# Fitting a helical minibinder to a BLUF domain protein

The surface that this binder covers, on a BLUF domain-containing protein from Paraglaciecola, is formed mainly by two helical stretches and their adjoining loops. Hydrophobic side chains fill its middle, with a cluster of acidic residues at one edge and a lysine and a histidine at another.

Target sequence: MYQLIYVSDKVNTFVPSDMDSILCKARENNEKYGITGLLVELPQHFIQIIEGKQDDVEFAYKLISKDTRHHNLRVILATTTKTREMEAWAMGFSKDLDRSELNDALHILNSFSEKQKFSDIHGQSLKMLLKSLSPE

Starting binder, 75 residues: MTKEEELEEFLKAFERRKKKYKKDLKDLKKLFEENKDKLDKEDREAIKSMIKFFEKNIEKLFQRKERFLIKYLYQ

A model of the two together, with the target as the first chain:
Amino acid sequence: MYQLIYVSDKVNTFVPSDMDSILCKARENNEKYGITGLLVELPQHFIQIIEGKQDDVEFAYKLISKDTRHHNLRVILATTTKTREMEAWAMGFSKDLDRSELNDALHILNSFSEKQKFSDIHGQSLKMLLKSLSPE
Amino acid sequence: MTKEEELEEFLKAFERRKKKYKKDLKDLKKLFEENKDKLDKEDREAIKSMIKFFEKNIEKLFQRKERFLIKYLYQ
């Protein structure tokens, strides 16, 4: 399986209804192409992990990069695994997280989202965090 | 679902969560130690914050178990 983590910046004109459209398209395309992962919406940014067959993930990322509702996309991790590690695609978080845990995680994610450059340790550690936040 | 079945389900979920958090914490600490000399100050602080996140989550997980067991005993 191929895994890709990116961060992007919302456009200044981003409105809540844009999120509904993004979710609708994402669910349809991700199911069609066997893409799993987690999308996190932050105040000014998006962070997403996507997982699937390499050609499908690369195609999905190409479509994502053409979406005009965000810009300044930065790849944090691109790696392979022997097996699928995330069984579904979601935008929600694990129901096992309480409010305090979620707030702490979002603070960390927001800090990463403001960076422009990333090392391998950023990608590996962020993957661990995103997986811990994902619904099963 | 019976009260005993609820307890069993809770304890199974607790054990899965505990094992995952402890493994993630161990792996993250190893990753940090192996790379800390290659990181600038801002990046070291970011990784330390993640370590603290997992440590805090383990503590809270045990607190939730304690609260659940107290409630279970009161029925």

Both helices of the binder lie against this surface. Each round makes one or two replacements in the working design, the best sequence so far. All structures and binding effects described here are computed, not measured.

## The hydrophobic middle and its borders

Round 1 makes the replacement L31Y in the binder's first helix, where leucine rests against target I121 and Q124. The predicted effect is unfavorable for binding, so leucine stays. Tyrosine keeps I121 but loses Q124, suggesting that its rigid ring fits this site less well.

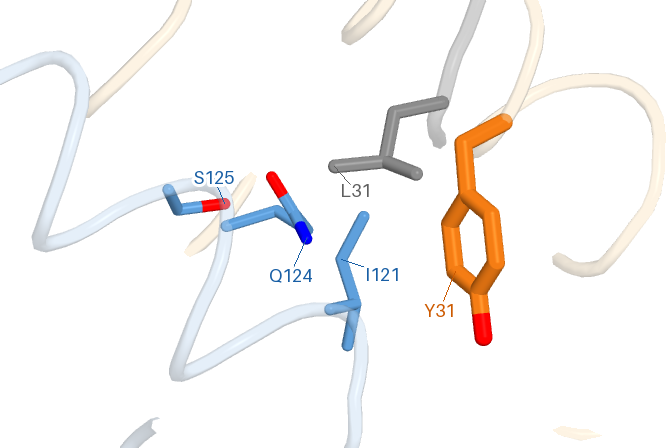
L31Y beside target I121, Q124 and S125, with the old side chain gray, the new one orange and target residues blue. Throughout, dashed lines are the polar contacts of just the one model drawn; the text counts only contacts that most of the models share.

Round 2 combines A46I and F54Q in the second helix. A46 has no steady partner, while F54 covers target M128, L129 and S132. Predicted affinity stays about the same, and neither replacement is kept. I46 reaches target S111 and F112, and Q54 trades the ring's packing for a hydrogen bond to S132. A gain may be offsetting a loss.

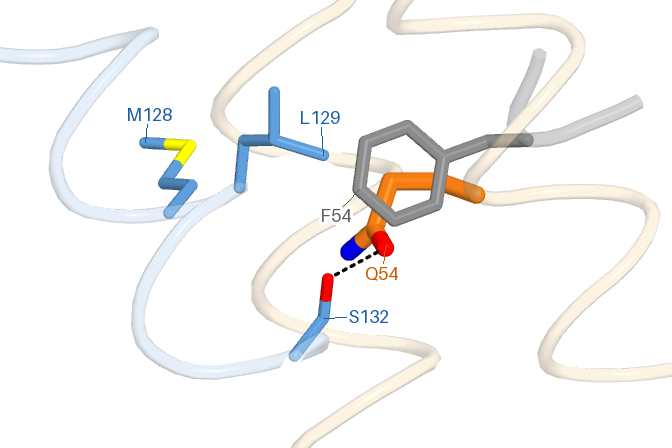
F54Q with target M128, L129 and S132.

Round 3 pairs L31Y, beside target I121 and Q124, with R64K. The arginine forms a hydrogen bond to the backbone of target D96 and a salt bridge with E101. The modelled interface is likely worse than that of the working design, which stands. Lysine preserves both interactions, whereas tyrosine again loses Q124 and is the more probable cause.

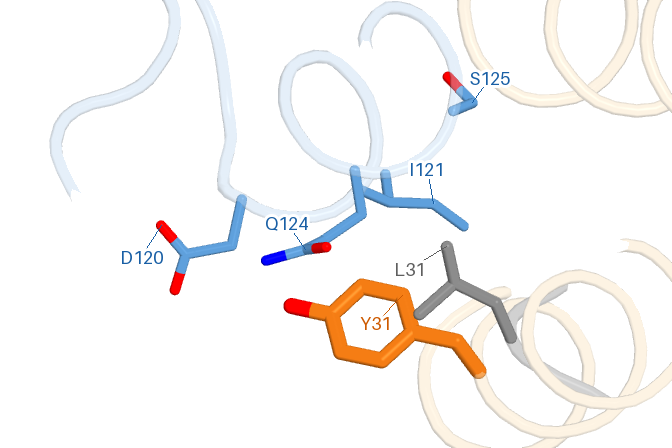
L31Y with target D120, I121, Q124 and S125.

Round 4 tries F53L, replacing a ring that lies against target E101, A105 and L129. The computed effect is roughly neutral for binding, and the replacement is not adopted. Leucine loses L129 and the binder shifts, gaining contacts with target E85, M128 and K131 while giving up others with D104, I121 and S132. These exchanges may balance.

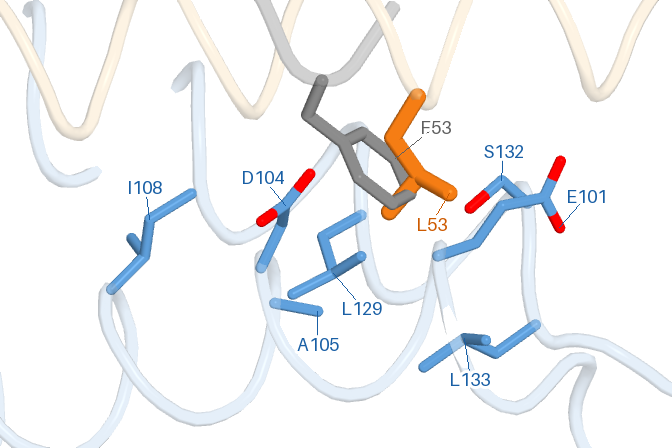
F53L amid target E101, D104, A105, I108 and L129.

Round 5 introduces D43S and N57F. D43 forms a salt bridge with target K115 and a hydrogen bond to H122, while N57 only grazes E101. Predicted affinity goes up, and both replacements enter the working design.

Serine hydrogen-bonds to K115 and H122, and binder D40 takes over the salt bridge. F57 settles on target L97, as does binder F53, and binder R64 gains a salt bridge with target D96. Covering a hydrophobic residue and relieving crowded negative charges could each help, but this round cannot separate them.

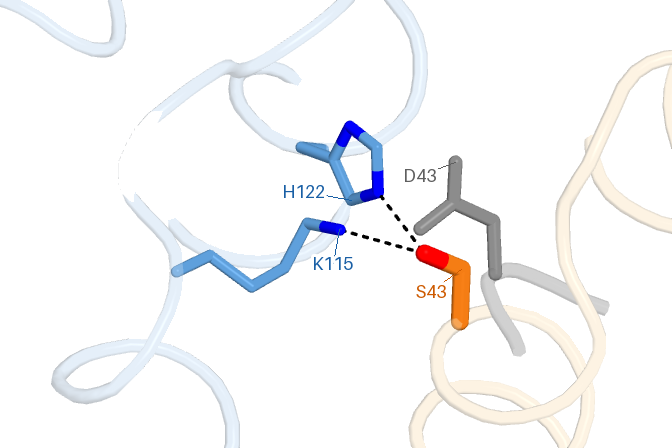
D43S with target K115 and H122.

## The first helix, from target I121 to S132

Round 6 makes K20S and L31I. K20 lightly brushes target K131 and S132, and L31 sits on I121 and Q124. The modelled interface is likely worse than that of the working design, so both are dropped. S20 has no steady contact, I31 misses Q124, and binder N35 leaves I121. As with tyrosine, the loss of Q124 suggests that leucine's shape suits position 31, although K20S may contribute.

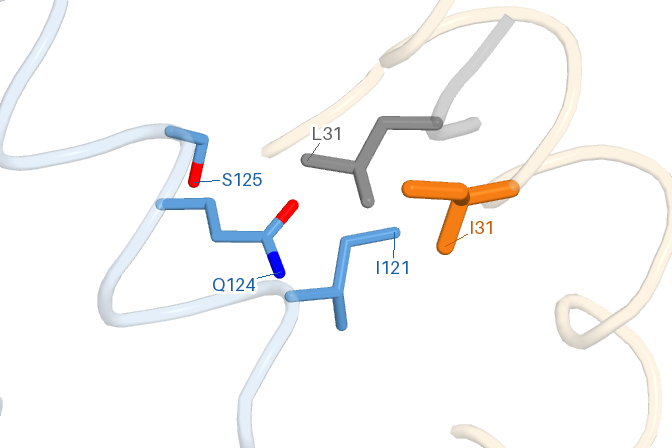
L31I with target I121, Q124 and S125.

Round 7 tests D24N, at an aspartate that only just reaches target M128. The predicted effect is favorable for binding, and N24 is carried forward. Asparagine itself merely skims M128 and S132, but binder Y21 gains a hydrogen bond to the S132 backbone, and binder R17 and D27 meet target D96 and M128, respectively. The salt bridge from binder R64 to D96 is lost. Removing a charge beside the methionine may let the helix settle more comfortably.

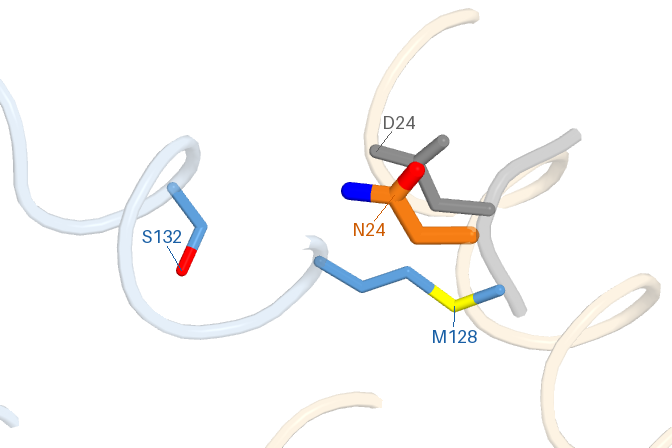
D24N with target M128 and S132.

## The second helix over target F112 and H122

Round 8 combines M50R and F53Y. M50 nestles among target I108, F112, S125 and L129, while F53 touches L97, E101, A105 and L129. Predicted affinity goes down sharply, and the pair is discarded. The binder can no longer be placed reliably, so new contacts cannot be read. Burying arginine's charge among hydrophobic residues is a plausible cause, though the tyrosine is not tested alone.

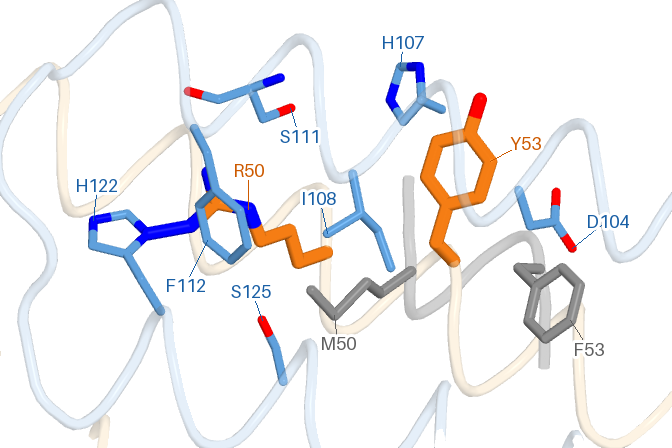
M50R and F53Y with target D104, I108, F112, H122 and S125.

Round 9 makes S43N and I47T. S43 hydrogen-bonds to target K115 and H122, and I47 has only glancing contact with I121 and S125. The modelled interface is likely far worse than that of the working design, which is retained. No dependable bound arrangement emerges. Asparagine may fit poorly beside the histidine, or threonine may weaken the binder's own hydrophobic packing, but there are no contacts to decide the matter.

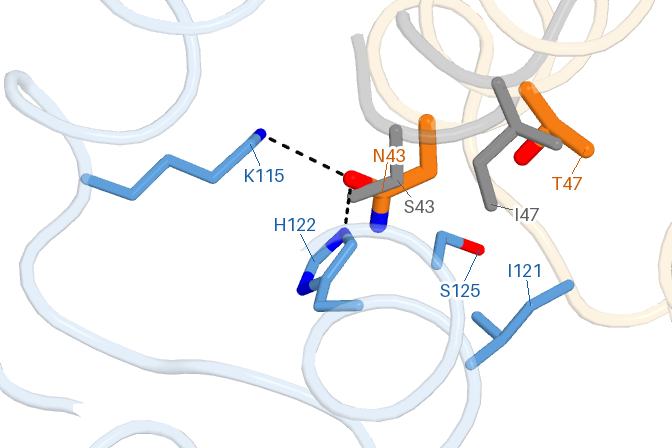
S43N and I47T with target K115, I121, H122 and S125.

Round 10 tries M50W and F57Y. The methionine occupies the patch around target I108, F112 and L129, and the phenylalanine now rests on D96 and L97. The computed effect is strongly unfavorable for binding, and neither is kept.

Tryptophan retains methionine's partners and adds target L126, while Y57 touches L97 and E101. However, binder L31, D40 and A46 lose target S125, K115 and F112, respectively. The added bulk may pry neighboring parts of the interface apart, so touching more residues need not mean a better fit.

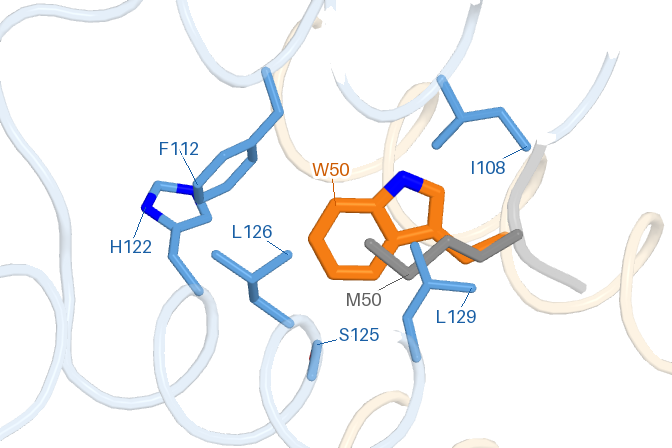
M50W among target I108, F112, H122, S125, L126 and L129.

Round 11 applies S43D, restoring the original residue where serine hydrogen-bonds to target K115 and H122. Predicted affinity goes down, so serine stays. Aspartate keeps H122 and pairs with K115, but binder D40 loses its own salt bridge to that lysine. This reversal shows that serine contributes on its own, perhaps because two nearby carboxylates compete for one positive charge.

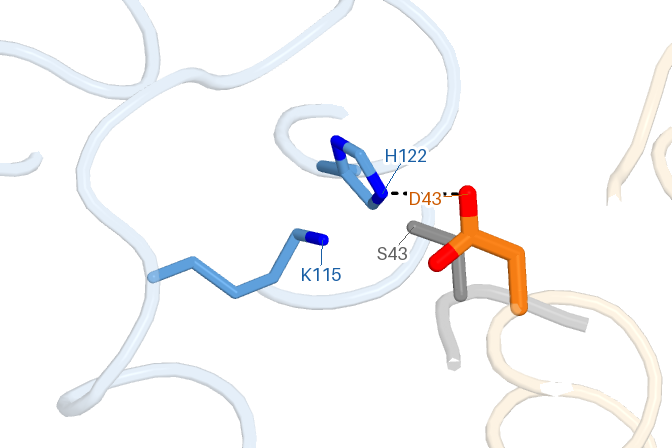
S43D with target K115 and H122.

Round 12 pairs R17K with S43T. R17 forms a salt bridge with target D96, while S43 engages K115 and H122. The modelled interface is likely about equal to that of the working design, which remains unchanged. Lysine maintains the bridge, and threonine holds H122 but loses K115. A direct hydrogen bond from position 43 to K115 thus appears dispensable.

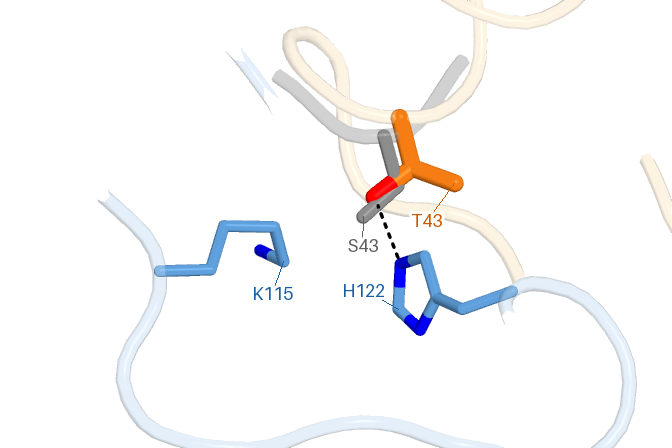
S43T with target K115 and H122.

## Around target S132, M128 and the acidic edge

Round 13 tests Y21I. The tyrosine leans on target S132 and hydrogen-bonds to its backbone. The predicted effect is about neutral for binding, and tyrosine remains. Isoleucine keeps the packing without the hydrogen bond, while binder N24 forms its own bond to S132, possibly compensating.

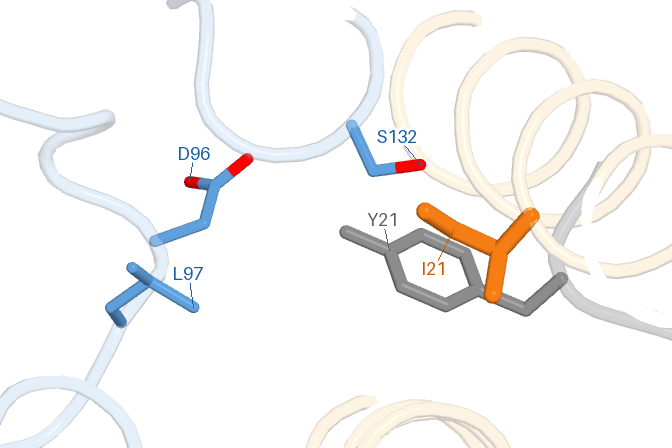
Y21I with target D96, L97 and S132.

Round 14 combines E34K and F53L. E34 has no steady target partner, and F53 spans target L97, E101, A105 and L129. Predicted affinity goes up, and both replacements join the working design.

Leucine now lies against target D104, A105 and I108. Binder R17 gains a salt bridge with target E136, and binder N24 bonds to S132 as Y21 lets go. K34 makes no steady contact, though its charge may suit this acidic target at a distance. Since F53L alone is neutral in round 4, the gain could come from K34, from leucine's altered surroundings, including binder F57, or from both.

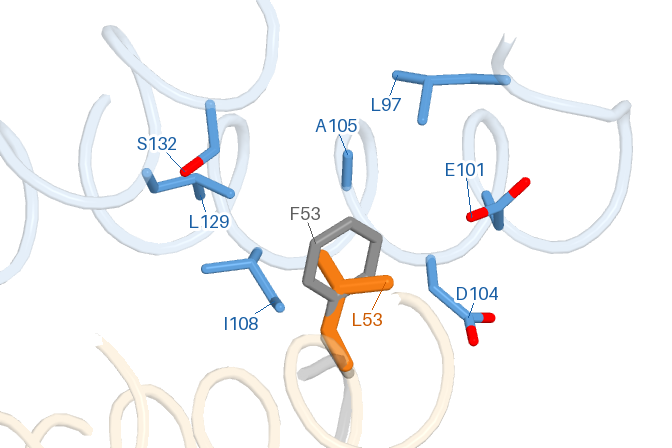
F53L amid target L97, E101, D104, A105, I108 and L129.

Round 15 makes D27K and K60R. D27 rests on target M128, while K60 lies along D98 and E101 and forms a salt bridge with D98. The modelled interface is likely much worse than that of the working design, and both are rejected.

K27 still touches M128, but R60 exchanges the salt bridge for a hydrogen bond to target S100. Farther away, binder D40 loses target K115 and binder S49 loses I108. Either replacement could be disturbing the way the second helix sits.

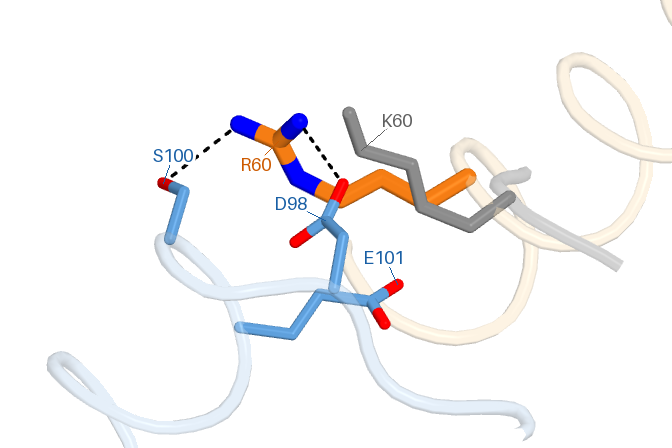
K60R with target D98, S100 and E101.

Round 16 tries F54I, at the ring covering target M128, L129 and S132. The computed effect is essentially neutral for binding, so phenylalanine stays. Isoleucine keeps only S132, and the salt bridge to target K115 is lost, but binder Y21, N24 and I47 gain packing against target S132, K131 and S125, respectively. Adjustments elsewhere seem to absorb the loss of the ring.

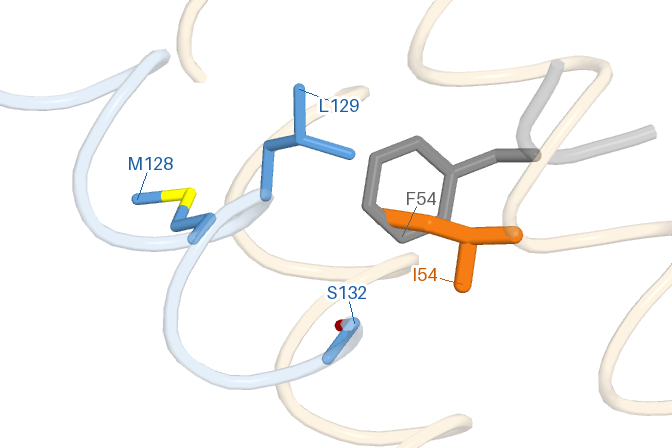
F54I with target M128, L129 and S132.

Round 17 combines D27K and L28D. Both original residues touch target M128, and L28 also meets S125. Predicted affinity falls steeply, and the working design is retained. The binder's position becomes too uncertain to assign contacts. Placing a carboxylate against the methionine is probably costly, but D27K also appears in the large decline of round 15, so L28D cannot take all the blame.

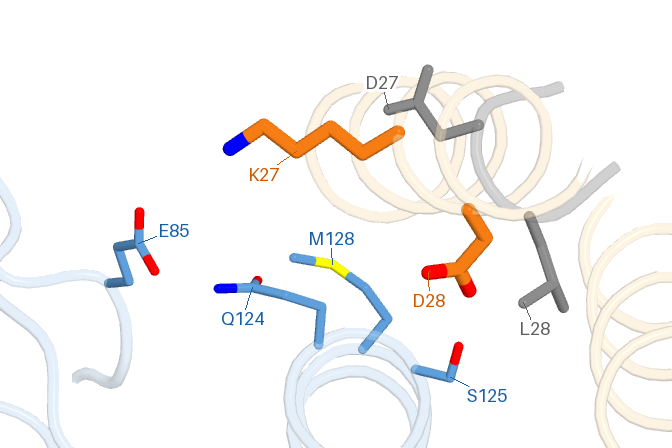
D27K and L28D with target E85, Q124, S125 and M128.

## The whole interface

The best design overall is the one from round 14, carrying D24N, E34K, D43S, F53L and N57F. It is predicted to bind far better than the starting design, and its interface is modelled with confidence.

Final sequence: MTKEEELEEFLKAFERRKKKYKKNLKDLKKLFEKNKDKLDKESREAIKSMIKLFEKFIEKLFQRKERFLIKYLYQ

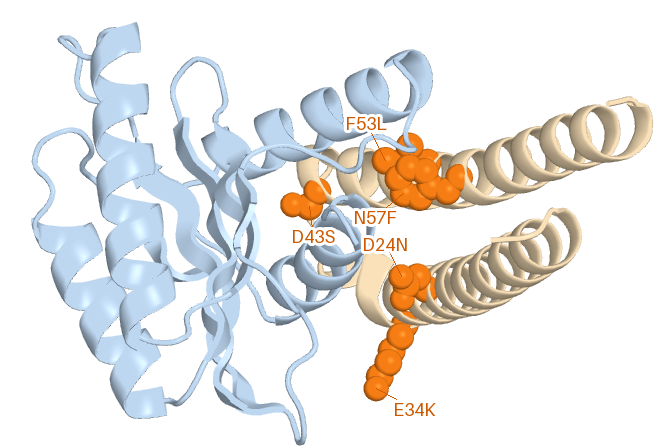
The final complex, with the target pale blue, the binder pale orange and side chains that differ from the start as orange spheres.

The predictions favor a hydrophobic center of well-fitted side chains. Binder M50 covers target I108, F112 and L129, supported by L53 on A105 and I108 and by F57 on L97 and L129. From the first helix, binder L28 and L31 cover target M128 and I121. Binder positions 21 and 54 appear more tolerant of change.

At the borders, the predictions favor neutral polar residues in two places: asparagine at binder position 24, near target M128 and S132, and a small hydroxyl side chain at position 43, beside H122. Complementary charges line the rim, where binder D40 meets target K115 and binder R17, K56, K60 and R64 meet target D96, D104, D98 and E101, respectively.

The clearest choices to avoid are aspartate at binder positions 24 and 43 and tyrosine at 31. The predictions also disfavor charge at 28 or 50, extra bulk at 50, a polar residue at 47 and lysine at 27, although these warnings rest on paired replacements.